The site considered here is awkward because it asks for two kinds of chemistry at once. Part of it is a loop rich in proline and glycine, which offers flat apolar surface and exposed backbone but few side chains to grip. Beside the loop lie helices that mix small apolar residues with charged ones of both signs. A binder must cover the apolar part closely while still giving the charges suitable partners. The target is cytochrome b5 from Polyporales, a member of a family of small haem-binding electron carriers, and the binder is an antibody Fv made of VH and VL. All structures and binding outcomes below were computed from models; none has been measured.

Target sequence: MSKKWSLQQVAQHNTASSCWIIIENKVYDVTEFLPIHPGGVRLLLNFAGRDATAAFKPFHSSRALTDSLPPEKCLGEVDYVSAKALKKSRKSPRLRKLKDVPVTNVTPPSDDV

Starting binder, VH and VL: VH: QVQLVQSGAEVKKPGSSVKVSCKASGYSLTRYSMHWVRQAPGQGLEWIGYIFPRYGNTEYNQKFKDKATITADESTNTAYMELSSLRSEDTAVYYCARLTAPGFYWGQGTLVTVSS VL: DIQMTQSPSTLSASVGDRVTITCSASSSLVFAHWYQQKPGKAPKLLIYTTSKLASGVPARFSGSGSGTEFTLTISSLQPDDFATYYCHQQDSLPYTFGQGTKVEVK

A model of the two together, with the target as the first chain:
């Protein structure tokens, strides 16, 4: 049974003292791996709290990292359903809008919609 | 018990090459990056580069990219570093080192002496 | 390249002295590490991730610092501690070491 994590939950772990990254929809605690990452701490820390799949997408890079972690450092999977619902809620005032109400001096009409 | 045992001391002439071996025991070479560091007589430590043996990817200090070639053989659990076009300035002790948490675990070192 | 500059280069001390070695990095580091080396031997890890003692390292060793300035301290020097000490960074390639600090008998 894998635990699911929202993007907001993962984003809380964005420092050298608590560093989580997402690779291929799985959440990894890489905090203790930071100092031994062969490409250096900075390359890995740049993705703290974020999705690193694109940067590690070449199968060698992502598999080298995940193969180097103990199994318990895989914390579960990302819950994209909640993230998608949250993005939809934020977008409905502004983006795909046939029904936006313009406001003076601000961004183009947002709908929400 | 983890051990890194390097090949013995070498005396070489300028212009020749040398291949230093680093045999790992007590763990699989493929689980950790293997690094090489040199120390010229009476001087400090210089990082040369690494290999991650499972995938064969390497990175080199720019200073050594035309000097050193790092390889690994999974079947013998052994990493190698070849130094080409040797010069007297390449005289040094060469260490292999496994990068782990918490840090480097070092082999015993291999003295390479380049003299005419 | 991140340059690591240690001070002092050589330090004369007696058993029982408090010894402090500093390391200055040319760029801010997340972590600095410290190694001890005795003649004819490979380096030995003392301190990792700035302040954590490696296994089997006596409590008289400590590390501290942040940003560009890092310190190794030996609270009461012992005969076994006469050696050369190196700070080290693994934040960015190429990895680099300080030039070393030799701690020798006064």
């Amino acid at each position: 049974m894998s635990k699911k994590w929202s993007l907001q939950q993962v984003a809380q772990h964005n420092t050298a003292s608590s560093c989580w990254i997402i690779i291929e929809n799985k959440v990894y605690d890489v905090t203790e791996f930071l100092p031994i990452h062969p490409g250096g701490v900075r390359l890995l820390l740049n993705f703290a709290g974020r999705d690193a799949t694109a940067a590690f997408k070449p199968f060698h890079s992502s598999r080298a990292l995940t193969d180097s972690l103990p199994p318990e450092k895989c914390l579960g999977e990302v819950d994209y359903v909640s993230a998608k619902a949250l993005k939809k809620s934020r977008k409905s005032p502004r983006l795909r809008k046939l029904k936006d109400v313009p406001v003076t001096n601000v961004t183009p009409p947002s709908d929400d919609v | 018990q983890v051990q890194l045992v390097q090949s013995g001391a070498e005396v070489k002439k300028p212009g020749s090459s040398v291949k230093v071996s680093c045999k790992a025991s007590g763990y699989s070479l493929t689980r950790y990056s293997m690094h090489w560091v040199r120390q010229a007589p009476g001087q400090g430590l210089e990082w040369i580069g690494y290999i991650f043996p499972r995938y064969g990817n390497t990175e080199y200090n720019q200073k050594f990219k035309d000097k050193a070639t790092i390889t690994a053989d999974e079947s013998t659990n052994t990493a190698y570093m070849e130094l080409s076009s040797l010069r007297s300035e390449d005289t040094a002790v060469y260490y292999c080192a496994r990068l782990t948490a918490p840090g480097f675990y070092w082999g015993q070192g291999t003295l390479v002496t380049v003299s005419s | 390249d991140i340059q690591m500059t240690q001070s002092p280069s050589t330090l004369s001390a007696s058993v029982g002295d408090r010894v402090t070695i500093t390391c200055s990095a040319s760029s801010s580091l997340v972590f600095a590490h410290w190694y001890q080396q005795k003649p004819g031997k490979a380096p030995k890890l003392l301190i990792y991730t700035t302040s954590k003692l490696a296994s089997g390292v006596p409590a008289r060793f400590s590390g501290s610092g942040s940003g560009t300035e890092f310190t190794l301290t030996i609270s009461s020097l012992q005969p076994d501690d006469f050696a050369t000490y190196y700070c080290h960074q693994q934040d960015s390639l190429p990895y680099t070491f300080g030039q070393g600090t030799k701690v020798e008998v006064k």

Residues are numbered sequentially along each chain shown, not by an antibody numbering scheme. In the starting model, VH covered the target's Pro38 with Ser33 and Tyr50, Ile36 with Leu99, and Ala64 with Phe52. VH Arg54 formed a salt bridge with Asp67, and VH Tyr55 lay over His60, Arg63 and Ala64 while hydrogen bonding to Arg63 and Asp67. VL covered the strip from Pro35 to Arg42, mainly through its first and third CDR loops. This design was the first incumbent.

The first round combined three mutations, VH Y50G + VH Y55R + VL T49G. Predicted binding was weaker, and the incumbent was retained. Tyr50 had covered Pro38, Tyr55 had spanned the His60 to Asp67 patch, and VL Thr49 in CDR-L2 had touched Pro35. None of the three replacements could be placed reliably against the target. Two of them were glycines, which have no side chain to cover a surface, and this may have contributed, although the round could not separate the three effects.

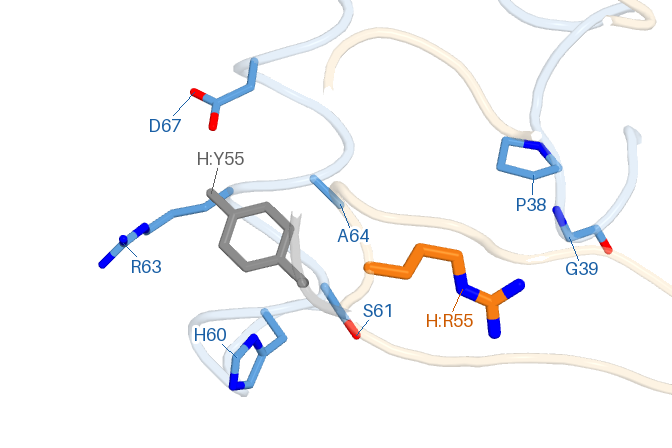
VH Y55R from the triple mutant laid onto the earlier pose, with the old side chain in gray, the new one in orange and target residues including Arg63, Ala64 and Asp67 in blue. Dashes in these pictures mark polar contacts in a single prediction; the text counts only contacts that most of the models share.

The second round tested VH Y55R alone. It was predicted to be neutral, so Tyr55 stayed. The arginine gave up the tyrosine's contacts with His60, Arg63 and Ala64 but formed a salt bridge with Asp67. The pose shifted, and VH Phe52 lost its contact with Ala64. A new charge pair may have offset the lost packing.

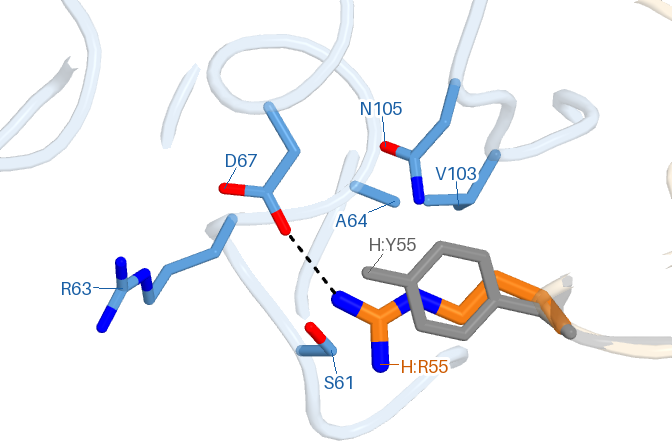
VH Y55R, with the old binder laid onto the new pose, near target residues Arg63, Ala64 and Asp67.

Next came VL S28V, in CDR-L1. Predicted affinity was essentially unchanged, and the incumbent stood. Ser28 met the target's Arg42 through a backbone hydrogen bond, and Val28 kept it. Since the side chain took no part in that bond, exchanging it would be expected to matter little.

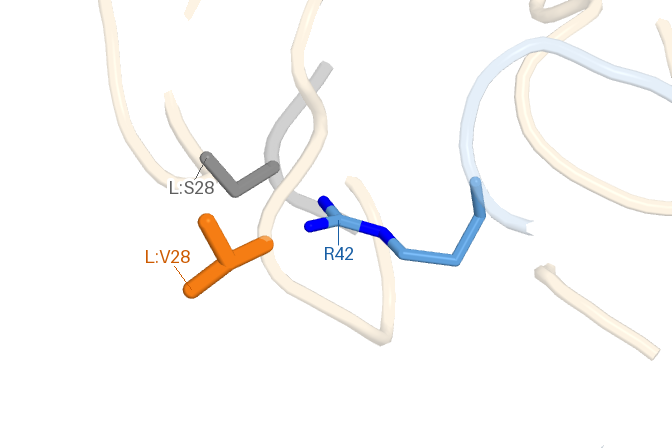
VL S28V beside target residue Arg42.

The fourth round placed alanine at the same position, VL S28A. This too was predicted to be neutral and was not adopted. The pose moved somewhat, yet the backbone hydrogen bond to Arg42 persisted, again consistent with a minor role for the side chain.

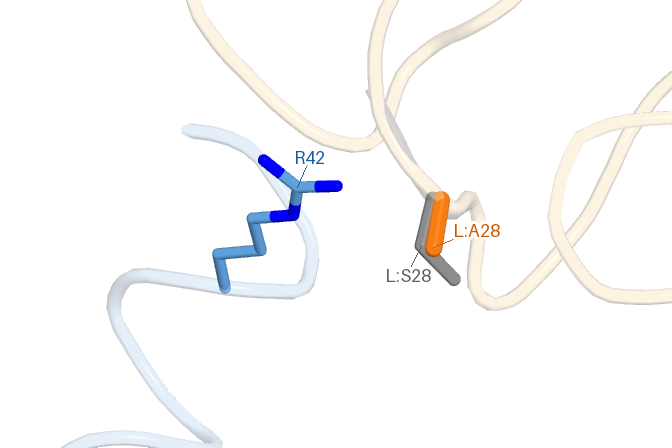
VL S28A, with the old binder laid onto the new pose, beside target residue Arg42.

VL S92E, in CDR-L3, was the mutation of the fifth round. Predicted binding was about the same, so Ser92 remained. The serine had made only marginal contact with Arg42. The glutamate, in a shifted pose, made equally marginal contact with Gly40, and no salt bridge with the nearby arginine appeared, so the added charge seems to have found no partner.

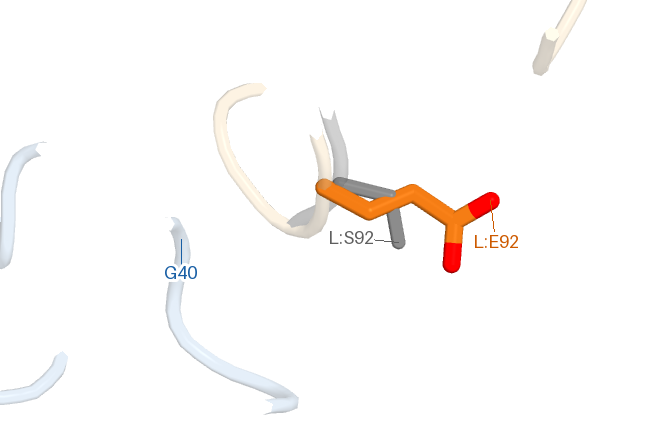
VL S92E, with the old binder laid onto the new pose, near target residue Gly40.

In the sixth round, VH F52L altered CDR-H2. Predicted binding was stronger, and the mutant became the incumbent. Phe52 had rested on Ala64, whereas Leu52 turned to Pro38, joining Ser33 and Tyr50 there. The smaller aliphatic side chain may simply have suited the space around the proline better.

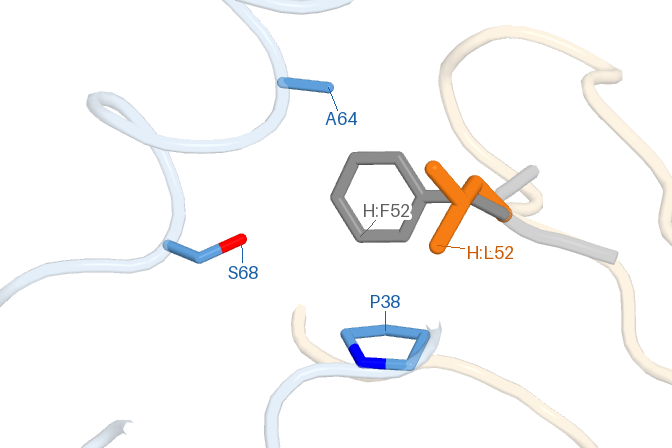
VH F52L near target residues Pro38, Ala64 and Ser68.

With Leu52 in place, the seventh round introduced VL Y95F. It was predicted to strengthen binding and was carried forward. The side chain of Tyr95 had hydrogen bonded to the backbone of His37 and Pro38; Phe95, lacking the hydroxyl, instead lay against Gly39 and Gly40. Elsewhere, VH His35 came into contact with Pro38, and the salt bridge between VH Arg54 and Asp67 was present where the previous incumbent's model had lacked it. An apolar ring may be better matched to the bare glycine surface than a polar one.

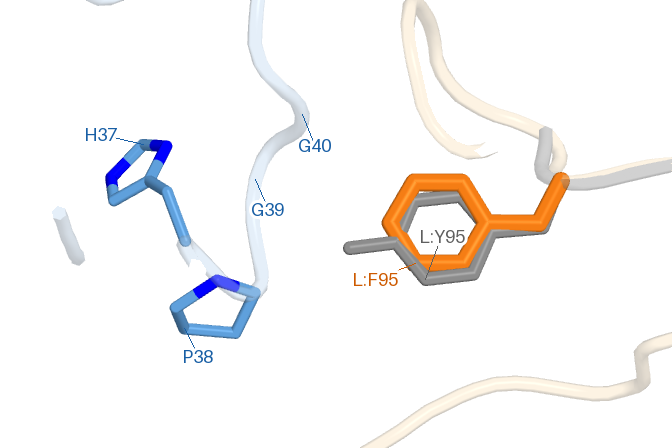
VL Y95F, with the old binder laid onto the new pose, near target residues His37, Pro38, Gly39 and Gly40.

VL V30A, in CDR-L1, was predicted to be deleterious, and Val30 was kept. The valine had packed against the target's Val41. Alanine made only faint contact with Ala16, Val41, Arg42 and Leu45, probably because it is too small to fill the same apolar space.

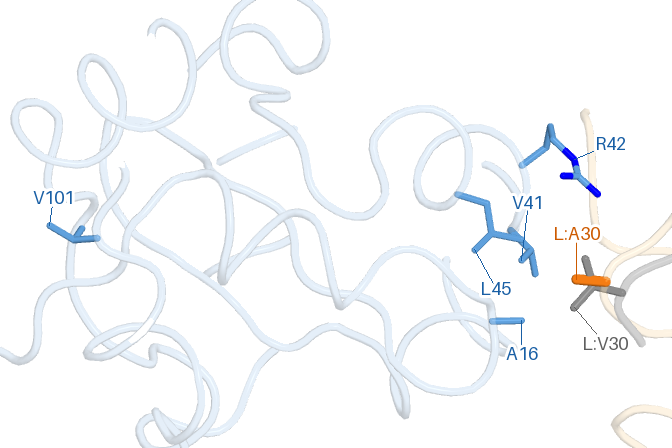
VL V30A near target residues Ala16, Val41, Arg42 and Leu45.

The ninth round returned to CDR-H2 with VH Y55N. Predicted affinity was lower, and the incumbent was unchanged. In that incumbent, Tyr55 packed on Ala64 and hydrogen bonded to Asp67. Asn55 retained only a slight contact with Ala64, in a shifted pose. Asparagine is polar but short, and it lacks the aromatic surface that tyrosine offered.

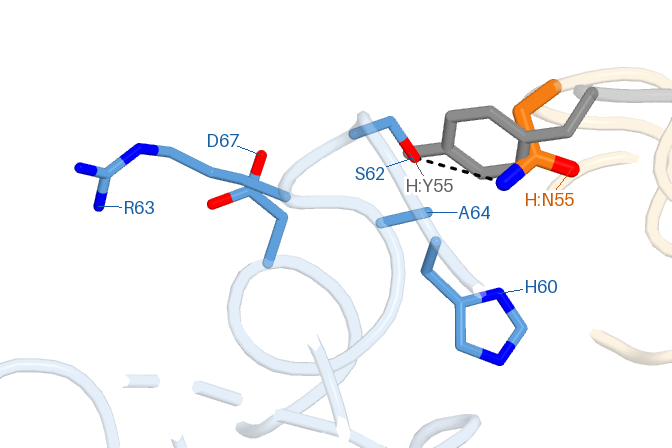
VH Y55N near target residues His60, Arg63, Ala64 and Asp67.

Three mutations were then combined: VH S33A + VH Y55W + VL S27W. Together they were predicted to be neutral, and none was adopted. Ala33 still touched Pro38, as Ser33 had. Trp55 packed on His60, Arg63 and Ala64 but lost the hydrogen bond to Asp67. VL Trp27 reached Pro108 and Pro109, which Ser27 had not contacted, while VH His35 lost Pro38. Gains and losses may have cancelled, but the individual contributions remain unknown.

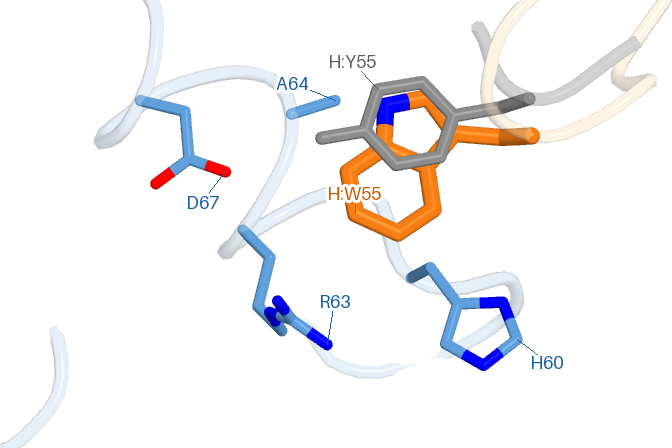
VH Y55W from the triple mutant near target residues His60, Arg63, Ala64 and Asp67.

A third single replacement at VL position 28, S28R, followed. Predicted binding did not change appreciably, and Ser28 was retained. The pose shifted, but the backbone hydrogen bond to Arg42 survived, as it had with valine and alanine. Even a long, charged side chain was apparently tolerated here without being useful.

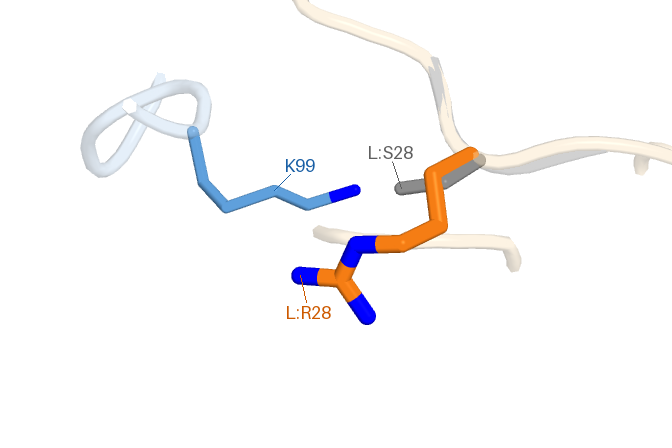
VL S28R, with the old binder laid onto the new pose, near target residue Lys99.

The twelfth round joined VH Y50R + VH L52F + VL S28N. The combination was predicted to weaken binding, and the incumbent held. Arg50 made only slight contact with Pro38, where Tyr50 had packed; Phe52 had no steady target contact, where Leu52 had covered Pro38; and Asn28 lost the backbone hydrogen bond to Arg42. Weaker cover of the apolar proline is a plausible cause, though the three mutations were not separated.

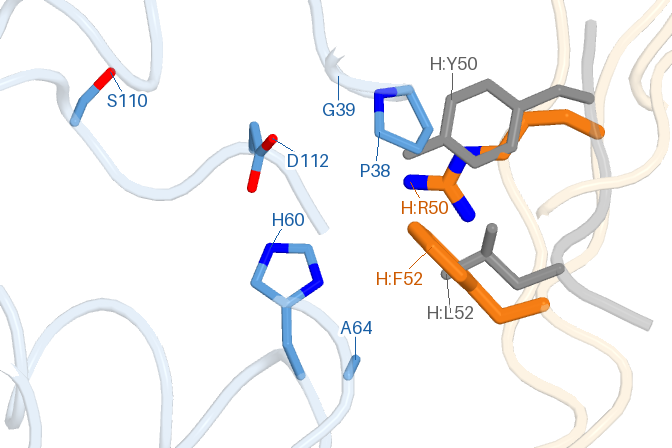
VH Y50R and VH L52F near target residues Pro38, His60 and Ala64.

VH R54Y was tested next, and predicted binding was weaker, so Arg54 stayed. The arginine's salt bridge with Asp67 disappeared, and in a shifted pose Tyr54 made only glancing contact with Arg63. Tyrosine carries no positive charge with which to answer the aspartate.

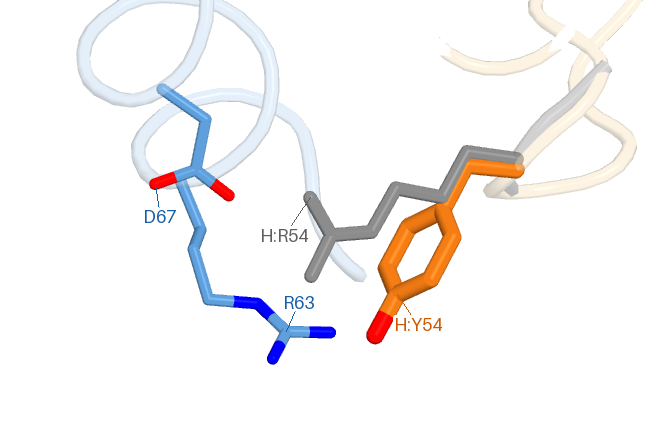
VH R54Y near target residues Arg63 and Asp67.

In the fourteenth round, VL Q90N shortened a CDR-L3 side chain while keeping its amide. Predicted affinity was higher, and Asn90 entered the incumbent. It preserved both of glutamine's interactions, a side-chain hydrogen bond to the backbone of Pro35 and a backbone-to-backbone one with Val41. The neighbouring VL Asp91 also gained packing against Arg42. These contacts do not clearly explain the improvement.

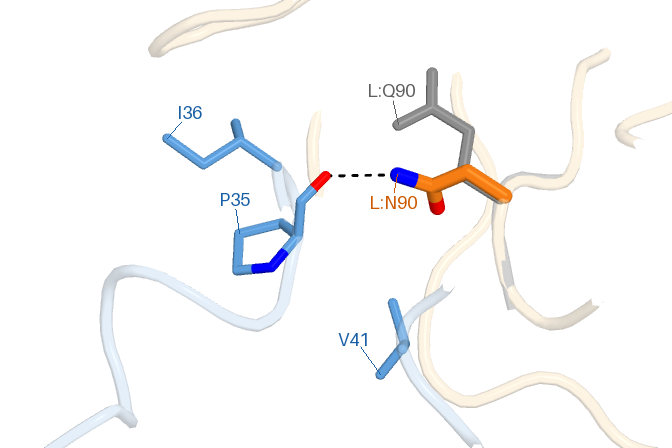
VL Q90N near target residues Pro35, Ile36 and Val41.

The next round changed VL at three places, F31W + D91F + S92A. Predicted binding was stronger, and all three mutations were carried forward. Phe31 had covered Pro35 and Val41; Trp31 covered these and also Ala16 and Leu34. Asp91 had formed a salt bridge with Arg42, which Phe91 could not, but Phe91 kept the backbone hydrogen bonds to Val41 and Arg42 and packed on both residues. Ala92 touched Arg42 as lightly as Ser92 had. VL Val30 gained Ala16, while VL Ser28 lost its backbone bond to Arg42. Greater aromatic cover may have outweighed the lost charge pair, but no single mutation can be credited.

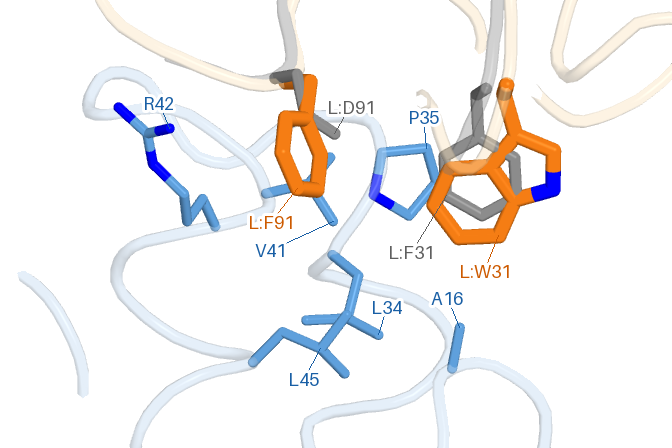
VL F31W and VL D91F near target residues Ala16, Leu34, Pro35, Val41 and Arg42.

VH Y55G + VL T49S + VL F91G made up the sixteenth round. Predicted binding was far weaker, and the incumbent was kept. Gly55 lost every steady contact that Tyr55 had made with His60, Arg63, Ala64 and Asp67, and Ser49 lost Pro35. Gly91 kept its backbone hydrogen bonds but not the packing on Val41 and Arg42. VL Val30 and Trp31 also let go of Ala16. New hydrogen bonds from VL Ser27 and Ser28 to Arg42 did not compensate. Removing two large aromatic side chains probably exposed too much surface, although the shares of the three mutations are unresolved.

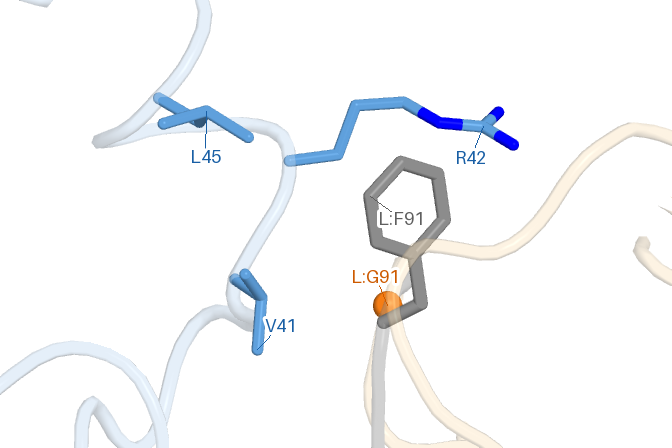
VL F91G near target residues Val41, Arg42 and Leu45.

VH Y55W was then examined on its own. It was predicted to be neutral, and Tyr55 remained. Trp55 packed on Arg63 and Ala64 but lost both His60 and the hydrogen bond to Asp67. The larger aromatic surface may have made up for the missing polar contact.

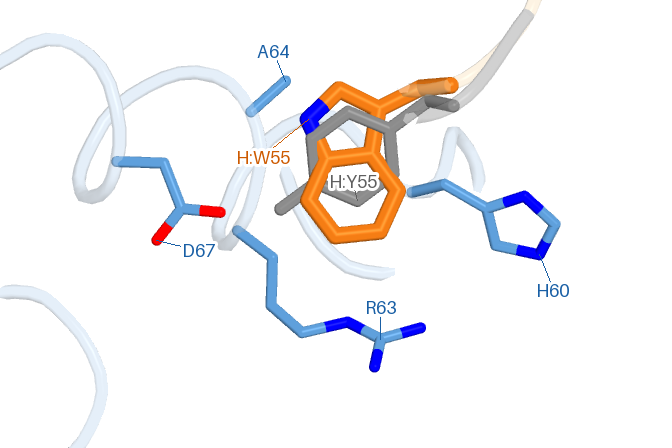
VH Y55W near target residues His60, Arg63, Ala64 and Asp67.

The best design overall was therefore the incumbent from the F31W + D91F + S92A round, which also carried VH F52L, VL Y95F and VL Q90N. Its predicted binding was far stronger than that of the starting design, with moderate confidence in the modelled interface.

Final binder, VH and VL: VH: QVQLVQSGAEVKKPGSSVKVSCKASGYSLTRYSMHWVRQAPGQGLEWIGYILPRYGNTEYNQKFKDKATITADESTNTAYMELSSLRSEDTAVYYCARLTAPGFYWGQGTLVTVSS VL: DIQMTQSPSTLSASVGDRVTITCSASSSLVWAHWYQQKPGKAPKLLIYTTSKLASGVPARFSGSGSGTEFTLTISSLQPDDFATYYCHQNFALPFTFGQGTKVEVK

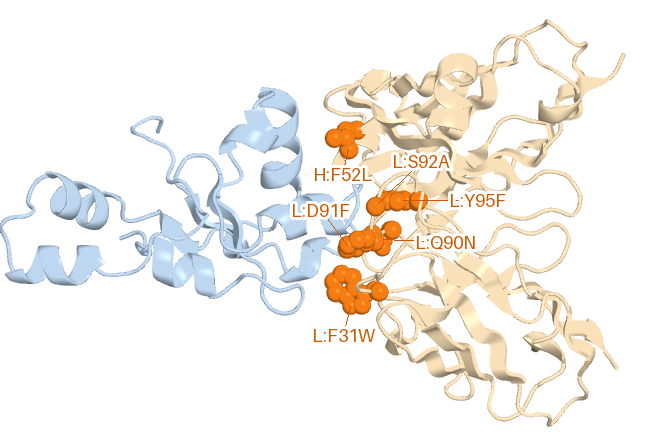
The whole final complex, with the target in pale blue, the binder in pale orange and the side chains that differ from the start shown as orange spheres.

Taken together, the predictions favored a binder that covered the proline-glycine loop with apolar side chains and kept a positive charge for Asp67. On VH, leucine was preferred to phenylalanine at position 52, against Pro38. Tyr50 covered the same proline, and both rounds that replaced it, with glycine or arginine, lost predicted affinity, though always alongside other mutations. Arginine was favored over tyrosine at position 54. Position 55 accepted tyrosine, tryptophan or, in the starting design, arginine, but not the short asparagine; glycine there appeared only in losing combinations.

On VL, position 30 needed valine's bulk rather than alanine's, and position 95 favored phenylalanine over tyrosine beside Gly39 and Gly40. Asparagine was preferred to glutamine at position 90, for reasons the contacts left open. Tryptophan at 31 and phenylalanine at 91 were supported as part of a successful combination, not individually. Thr49 is best kept provisionally, since both of its replacements occurred in losing combinations. Position 28 offered little leverage: valine, alanine and arginine were all neutral. The main things to avoid were small or poorly matched side chains where the loop needs apolar cover, and the loss of the positive charge facing Asp67.